# A nanobody against bacterial 8-oxo-dGTP diphosphatase

This site on a bacterial 8-oxo-dGTP diphosphatase mixes aromatic and aliphatic side chains on strands with polar and charged ones on nearby loops. A binder has to cover nonpolar surface without leaving polar groups cut off from water and partners. The structures and outcomes below are all computed predictions, and none has been checked by experiment.

Target sequence: MIYKKIPKDFSPKFQVVSCYLEYQGTLLFLHRPEHKSQGGKWGMPAGKVEAGETTEEALVREIKEEAGVEINKNKLHYLDKIAVRHSEYDFIYHMYKIELNEIPKIKINPAEHQDYKWATPQDALSLDLVTDLDECIKMYH

Starting nanobody: QVQLQESGGGLVQAGGSLRLSCAASGSTISGSLAGWYRQAPGKQREFVAISFLGFIMYAGSVKGRFTISRDNAKNTVYLQMNSLEPEDTAVYYCNVVNTLGEYWGQGTQVTVSA

This is the structural model for those sequences.
């Protein structure tokens, strides 16, 4: 069961983080390789929080690994969280945003992504997005 | 209430590929967690893959070989299985979790021969 408000007794097995990198009203999208999971679709930096990390530290690591961008975790803005209760595991999905003052130099890891694009929220809805990212974009932008 | 029906299973030689489909009805899968699980004879059902809001996770044994995807317009979840091994032989189950509950398909048999 999916909850928009975390139940009081909720004990997640793991946590997931994602981040909208914003520059002058555009968002960063990463193009997945055709032969990998959700191949050929566009997504944003996201991943699982590792042992010993805060959610912000996980985002710094994921954004560096996926886009080659160094961000200041103190400038992250928390948007929302969703609890997922599943028969085999529970987890929390955290959503963040960061507004960048300058367009960063993107360095795609070709083992993980094939390209990148900056797009407005409106234009992004025309991309072949990873599943349900269009609903997330509409919700927060 | 979501109703799930798997298809695309069958017999395939080792090294081959199959694409499983899971047609959902009764509600949209948009905004839901979607997943694939499998159960081999005499074993407990095990996690294969999940997809939720751009997050994707795989079991270590299938990572790099299997791809979960979905088409919200067709209300369908997919599992592309490449480089199949005899150890992948199982009944494969589709799973959806939304704000109303957790739903399972009836399963489709995949058999990988040496």
């Amino acid at each position: 069961m999916i909850y928009k408000k975390i139940p009081k007794d909720f004990s997640p097995k793991f946590q997931v983080v994602s981040c909208y990198l914003e520059y002058q009203g555009t968002l960063l999208f990463l193009h997945r390789p055709e032969h990998k999971s959700q191949g050929g679709k566009w997504g944003m930096p996201a991943g699982k929080v590792e042992a010993g990390e805060t959610t912000e530290e996980a985002l710094v690591r994921e954004i560096k690994e996926e886009a080659g961008v160094e961000i200041n975790k103190n400038k992250l803005h928390y948007l929302d969280k969703i609890a997922v209760r599943h028969s085999e595991y529970d987890f929390i999905y955290h959503m963040y945003k960061i507004e960048l003052n300058e367009i960063p130099k993107i360095k795609i890891n070709p083992a993980e992504h094939q390209d990148y694009k900056w797009a407005t929220p409106q234009d992004a809805l025309s991309l072949d997005l990873v599943t349900d990212l269009d609903e997330c974009i509409k919700m927060y932008h | 209430q979501v109703q799930l029906q798997e298809s695309g299973g069958g017999l395939v030689q080792a090294g081959g590929s199959l694409r499983l489909s899971c047609a959902a009805s009764g509600s949209t899968i948009s905004g839901s967690l979607a997943g694939w699980y499998r159960q081999a004879p005499g074993k407990q059902r095990e996690f294969v893959a999940i997809s939720f809001l751009g997050f994707i996770m795989y079991a270590g044994s299938v990572k790099g070989r299997f791809t979960i995807s979905r088409d919200n317009a067709k209300n369908t979840v997919y599992l592309q299985m490449n480089s199949l091994e005899p150890e992948d032989t199982a009944v494969y189950y589709c799973n959806v979790v939304n704000t109303l509950g957790e739903y399972w398909g009836q399963g489709t048999q995949v058999t990988v021969s040496a």

Numbering is sequential along each chain, not Kabat or IMGT. Substitutions are always in the nanobody. Each variant is made from, and compared with, the baseline: the best design up to that point.

## CDR2 and the target's strands

In CDR2, p.Gly54Leu replaces a glycine whose backbone hydrogen-bonds to that of target Thr131. The variant comes out ahead in the prediction and becomes the baseline. Leu54 packs against target Ala46 and Leu133, and its backbone bonds to target Tyr93 in place of binder Leu53's. It probably fills nonpolar space that glycine leaves empty.

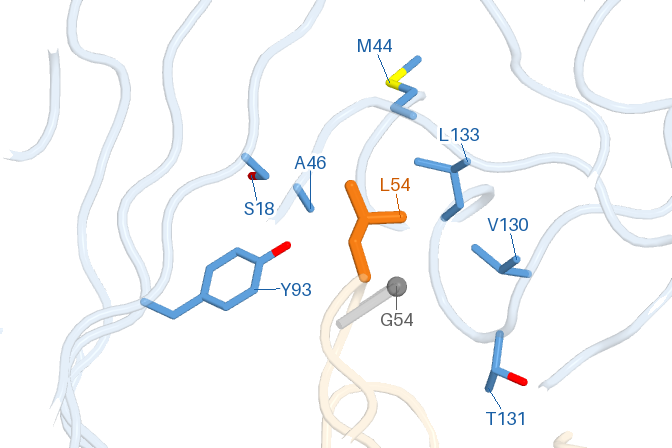
p.Gly54Leu near target Ala46, Tyr93 and Leu133, with the old residue gray, the new one orange and target residues blue. The close-ups each come from a single predicted structure, whose polar contacts are dashed; only those that persist from model to model count as bonds in the text.

The pair p.Phe52Met + p.Phe55Arg removes two CDR2 rings. Phe52 lies against target Ile2, Ile82, Val84, Phe91 and Tyr93, and Phe55 against target Phe14, Val16 and Tyr93. This variant falls far behind, with no reliable binding geometry predicted. Lost ring packing or a charge on nonpolar surface could each be responsible.

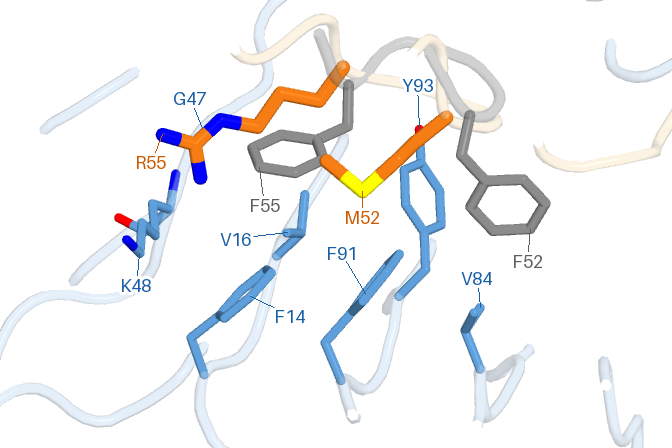
p.Phe52Met + p.Phe55Arg, overlaid on the baseline's pose, near target Phe14, Val16, Phe91 and Tyr93.

With p.Ile50Phe, a CDR2 residue that only grazes target Phe91 becomes aromatic. The prediction comes out level, so Ile50 stays. The ring reaches target His86 and Phe91, but the added packing brings no evident benefit.

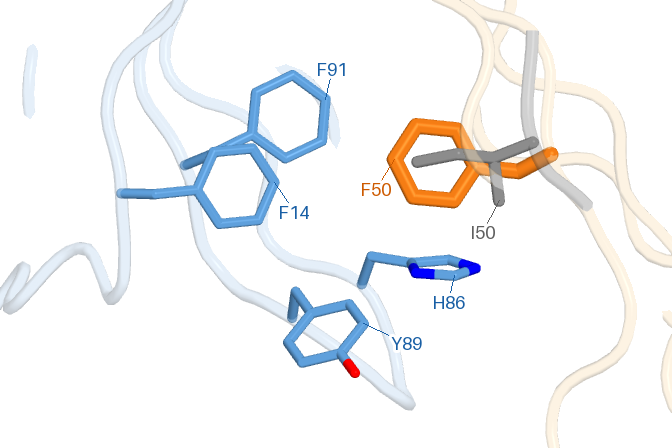
p.Ile50Phe beside target His86 and Phe91.

In p.Leu54Gly + p.Asn98Asp, the leucine on target Ala46 and Leu133 reverts, and a CDR3 residue paired with the backbone of target Ile2 turns acidic. The combination comes out behind. Asp98 keeps the pairing, while Gly54 offers only a backbone bond to target Arg32. Given the earlier single substitution, lost leucine packing is the likelier cause.

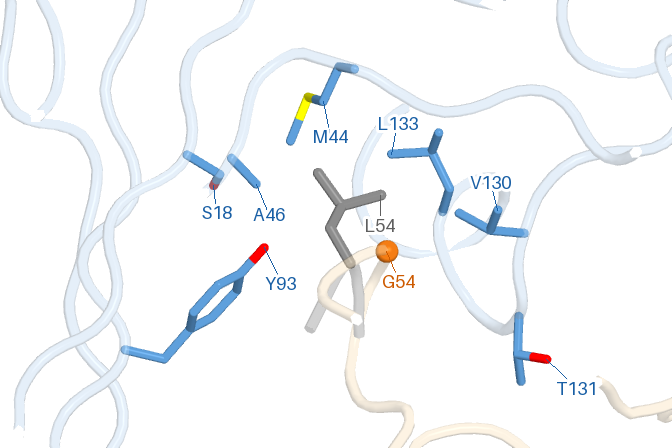
p.Leu54Gly near target Ala46, Tyr93 and Leu133.

## CDR1 and CDR2 around the 130–136 segment

The variant p.Ser32Asn + p.Leu54Pro alters a CDR1 serine that brushes target Ile2 and Asp132, along with the leucine that packs on target Ala46 and Leu133. It lands far behind, and the complex cannot be modelled with confidence. Proline lacks a backbone NH and constrains the loop, a plausible cause, though Asn32 may contribute.

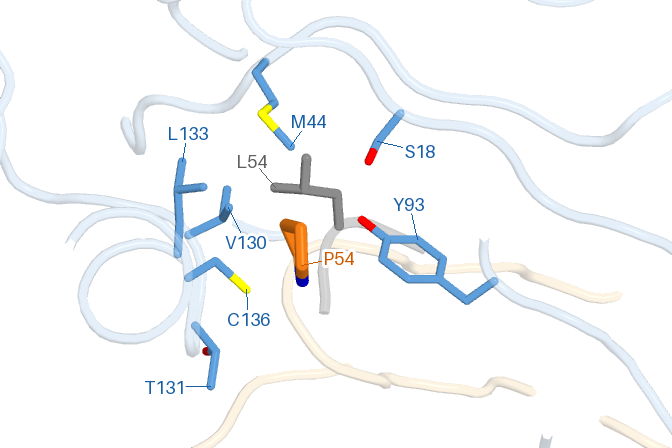
p.Leu54Pro near target Tyr93, Val130 and Leu133.

In CDR1, p.Ser30Arg lengthens a residue in faint contact with target Asp132 and Glu135. It finishes about even with the baseline and is not kept. Arg30 forms salt bridges with target Asp134 and Glu135, but water may compete too well here for them to add much.

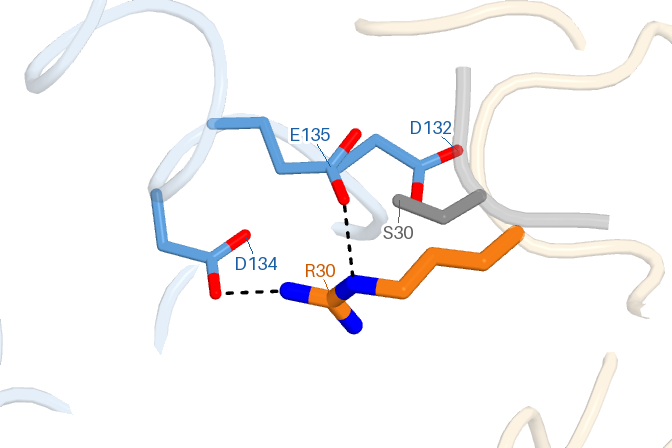
p.Ser30Arg beside target Asp132, Asp134 and Glu135.

Two rings enter CDR2 with p.Ile50Tyr + p.Leu54Phe, replacing the light touch on target Phe91 and the packing on target Ala46 and Leu133. The prediction puts this variant far behind and yields no dependable pose. Since position 50 tolerates phenylalanine, crowding at 54 is a reasonable suspect, although the tyrosine hydroxyl could also interfere.

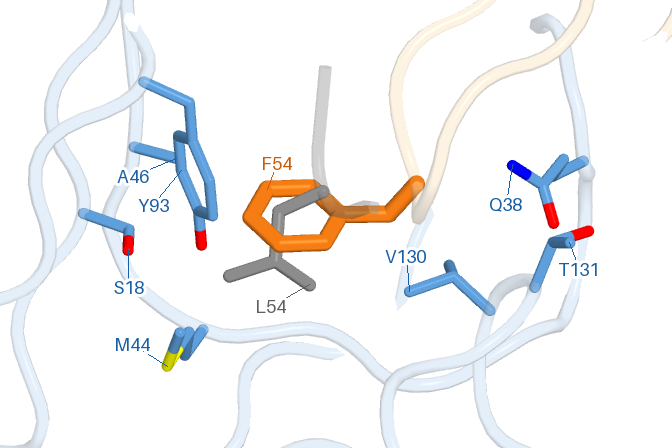
p.Leu54Phe among target Met44, Ala46, Tyr93 and Val130.

## CDR3 and the His86 loop

The CDR3 substitution p.Asn95Leu removes a hydrogen bond to target His86. The result is essentially a tie, and Asn95 stays. Leu95 hardly meets the histidine, and binder Glu102 loses its bonds to target Ser87. New packing by binder residues 54, 55 and 57 may compensate.

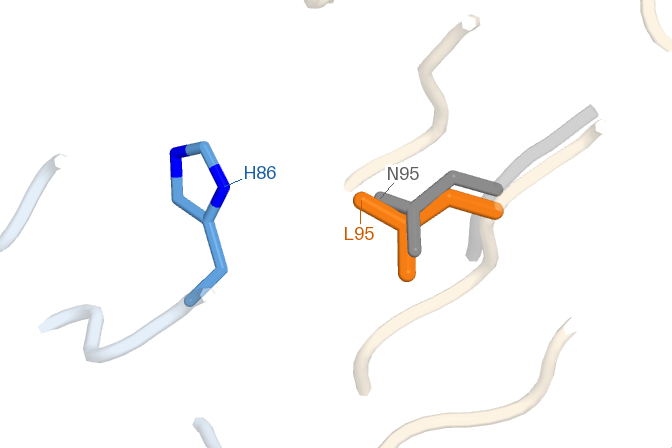
p.Asn95Leu beside target His86.

Also in CDR3, p.Glu102Gln neutralizes a residue that rests on target His86 and Ser87 and hydrogen-bonds to the serine. It comes out neither ahead nor behind, leaving the baseline unchanged. Gln102 only skims both residues, suggesting that these bonds are dispensable.

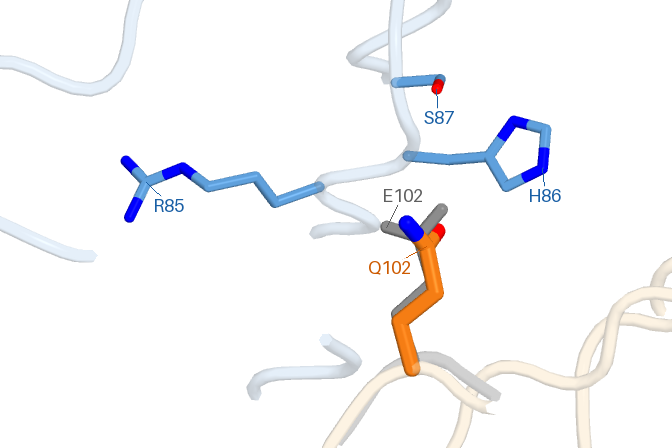
p.Glu102Gln beside target His86 and Ser87.

## Around Tyr93 and the target's N-terminus

Back in CDR2, p.Leu53Pro replaces a leucine lying against target Tyr93. The variant trails by a wide margin, with no credible pose. Proline may distort the backbone that positions binder Phe52, Leu54 and Phe55.

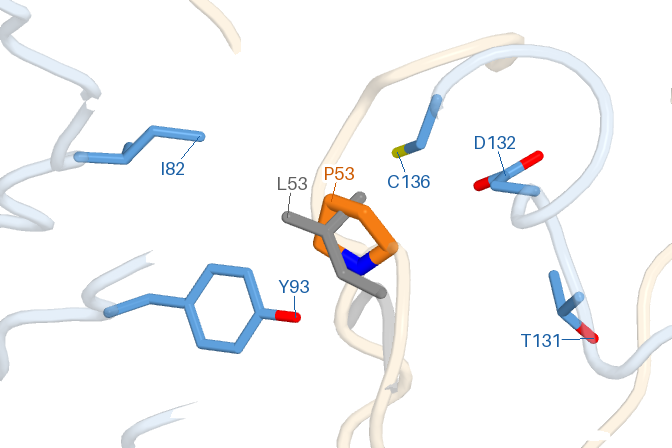
p.Leu53Pro near target Ile82, Tyr93 and Cys136.

The substitution p.Phe55Glu puts an acid where the ring covers target Phe14, Val16 and Tyr93. It comes out far behind, and its placement on the target is uncertain. Burying a carboxylate on this nonpolar patch would be costly, on top of losing the ring.

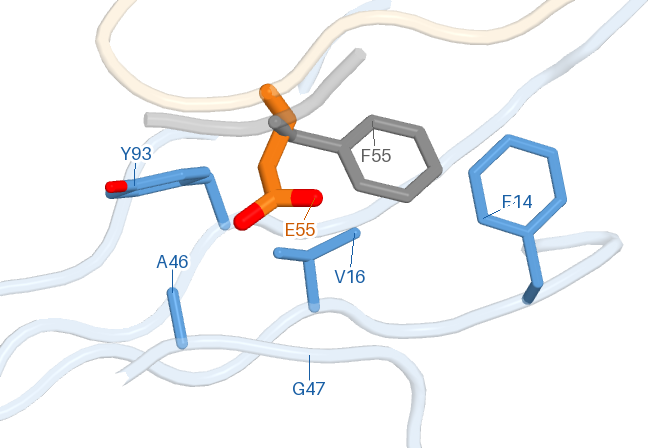
p.Phe55Glu near target Phe14, Val16 and Tyr93.

The pair p.Ala34Thr + p.Thr99Glu changes a CDR1 residue with no stable target contact and a CDR3 residue resting on target Ile2. The prediction places it ahead, and both substitutions join the baseline. Thr34 still makes no stable contact, Glu99 stays on the isoleucine, and binder Leu54 gains packing on target Gly43 and Val130. Attraction to target Lys4 or a subtle loop shift might help, but neither substitution can be credited alone.

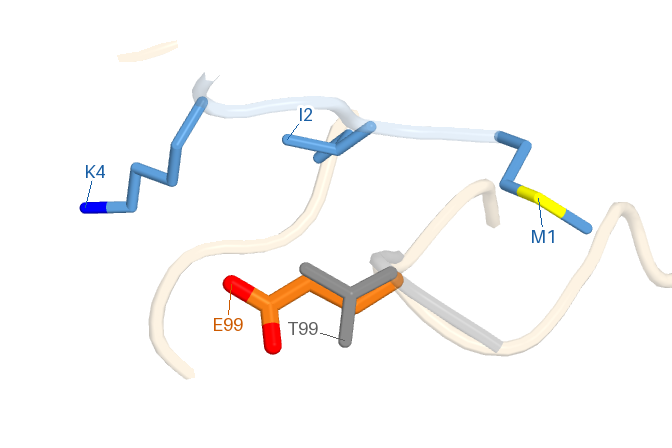
p.Thr99Glu beside target Met1, Ile2 and Lys4.

In p.Ser32Trp + p.Phe55Ser, the serine grazing target Ile2 and Asp132 grows, while the ring on target Phe14, Val16, Phe91 and Tyr93 goes. This variant ends up far behind. Trp32 packs on target Ile2, but Ser55 reaches only target Val16 and Tyr93. Lost aromatic coverage would fit the other results at 55, though the tryptophan may share the blame.

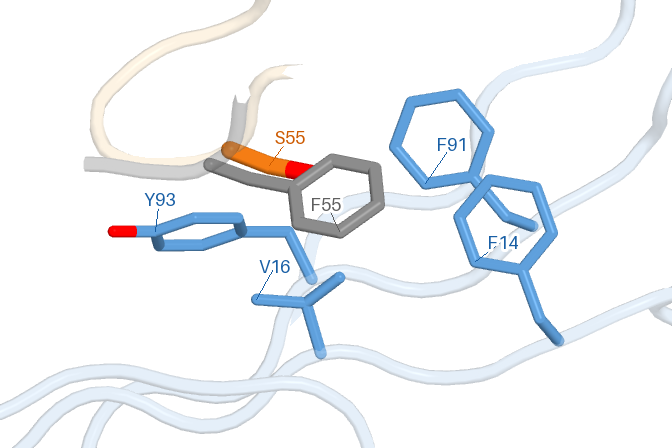
p.Phe55Ser near target Phe14, Val16, Phe91 and Tyr93.

Charges enter CDR2 with p.Ser51Lys + p.Leu54Asp. Ser51 scarcely meets target Gln38, whereas Leu54 nestles among target Gly43, Met44, Ala46 and Val130. The pair comes out behind. Lys51 hydrogen-bonds to the backbone of target Thr131, and Asp54 to target Tyr93. These bonds apparently fail to repay the lost nonpolar packing.

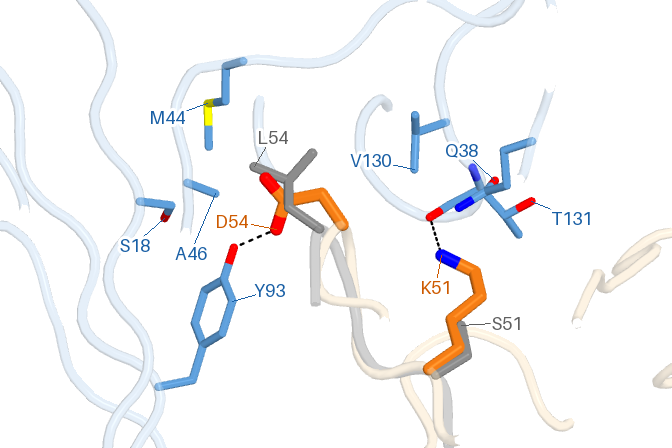
p.Ser51Lys + p.Leu54Asp near target Gln38, Ala46, Tyr93 and Thr131.

On its own, p.Leu54Gly strips away the side chain that touches target Gly43, Met44, Ala46 and Val130. It drops far behind in the prediction. Gly54 regains the backbone bond to target Thr131, but the pocket goes unfilled, which supports a central role for leucine's packing.

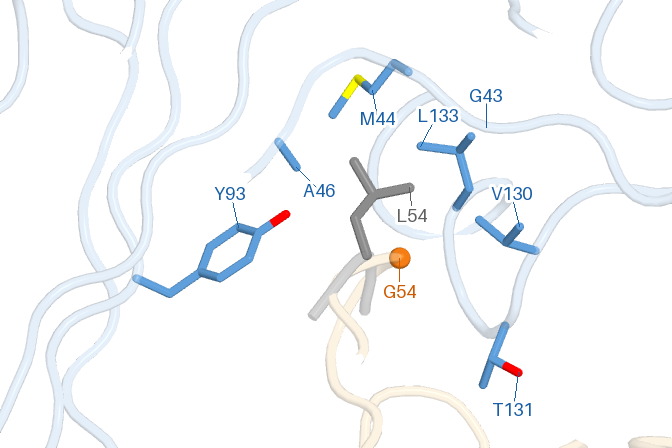
p.Leu54Gly near target Gly43, Met44, Ala46 and Val130.

## The CDR1 edge and CDR2 flanks

In CDR1, p.Thr28Leu changes a residue with no lasting target contact. The variant holds level and is set aside. Leu28 makes no lasting contact either, probably because it lies too far from the target.

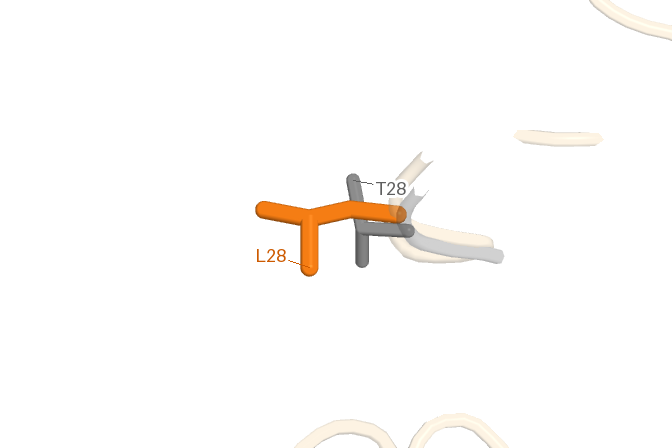
p.Thr28Leu, with no target residue close enough to draw.

The CDR2 pair p.Leu53Ile + p.Met57Glu alters a leucine on target Tyr93, Asp132 and Cys136 and a methionine on target Phe14. It comes out ahead, and both substitutions are carried forward. Ile53 packs against target Tyr93, Leu133 and Cys136. Glu57 forms a salt bridge with target Lys48, which binder Phe55 now also touches. A closer nonpolar fit, charge pairing or both could explain the gain.

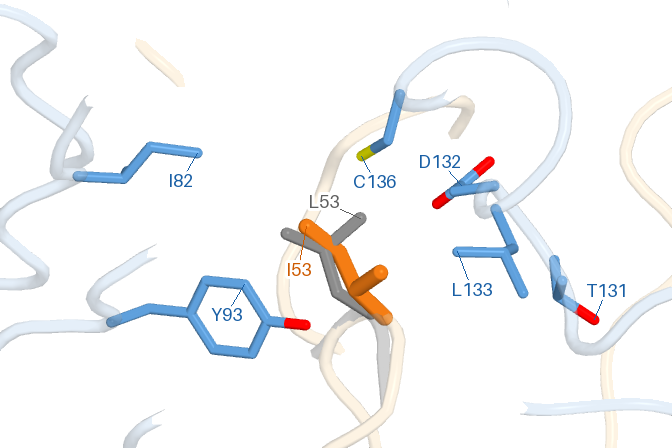
p.Leu53Ile near target Tyr93, Leu133 and Cys136.

With p.Tyr58Asp, a small acid replaces a CDR2 ring that packs on and hydrogen-bonds to target Ser37. The variant moves ahead in the prediction and becomes the baseline. Asp58 keeps a hydrogen bond to the serine. Binder Ser51 now bonds to target Gln38, and Leu54 recovers a backbone bond to target Tyr93 lost with the preceding pair. The smaller residue may let CDR2 settle more closely.

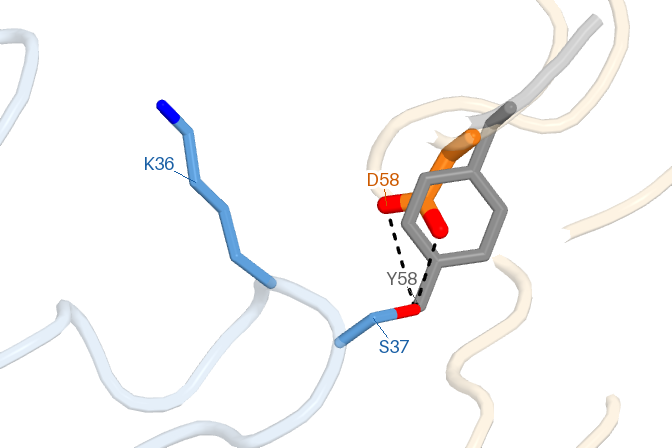
p.Tyr58Asp beside target Lys36 and Ser37.

## The resulting complex

The best design overall carries p.Ala34Thr + p.Leu53Ile + p.Gly54Leu + p.Met57Glu + p.Tyr58Asp + p.Thr99Glu. It comes out far ahead of the starting nanobody in the prediction, with a confidently modelled interface in which Glu99 forms a salt bridge with target Lys4.

Final nanobody: QVQLQESGGGLVQAGGSLRLSCAASGSTISGSLTGWYRQAPGKQREFVAISFILFIEDAGSVKGRFTISRDNAKNTVYLQMNSLEPEDTAVYYCNVVNELGEYWGQGTQVTVSA

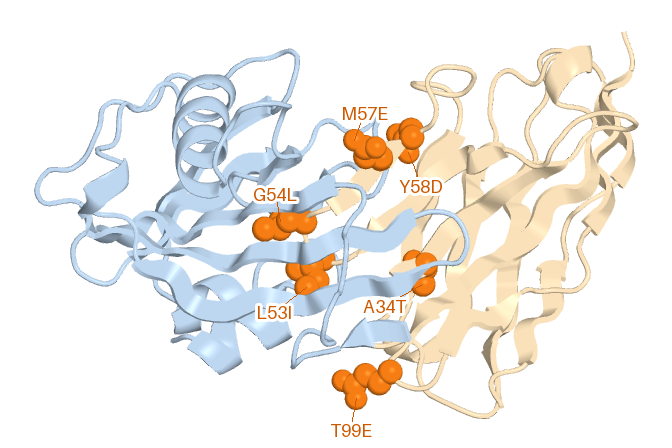
The whole final complex, with the target pale blue, the binder pale orange and side chains that differ from the start as orange spheres.

## What this target wants

The predictions favor a hydrophobic core at binder positions 52–55. Leucine at 54 has the clearest support, filling the space by target Met44, Ala46, Val130 and Leu133. Phenylalanine suits 55, over target Phe14, Val16 and Tyr93. Phe52 packs broadly on the target's strands, though it is never varied alone, and 53 takes leucine or isoleucine.

Around that core, the predictions favor acids: Asp58 at target Ser37 and, with less certainty because they arrive in pairs, Glu57 and Glu99 opposite target Lys48 and Lys4. Framework residues also take part, with binder Tyr37 on the target's His86 loop and binder Arg70 and Asn72 on target Asp132, but their importance is untested. The single substitutions at 28, 30, 50, 95 and 102 make little predicted difference, even when they add contacts.

The predictions argue against proline at 53, glycine at 54 and glutamate at 55. Paired variants also cast doubt on proline, aspartate or phenylalanine at 54, and on arginine or serine at 55.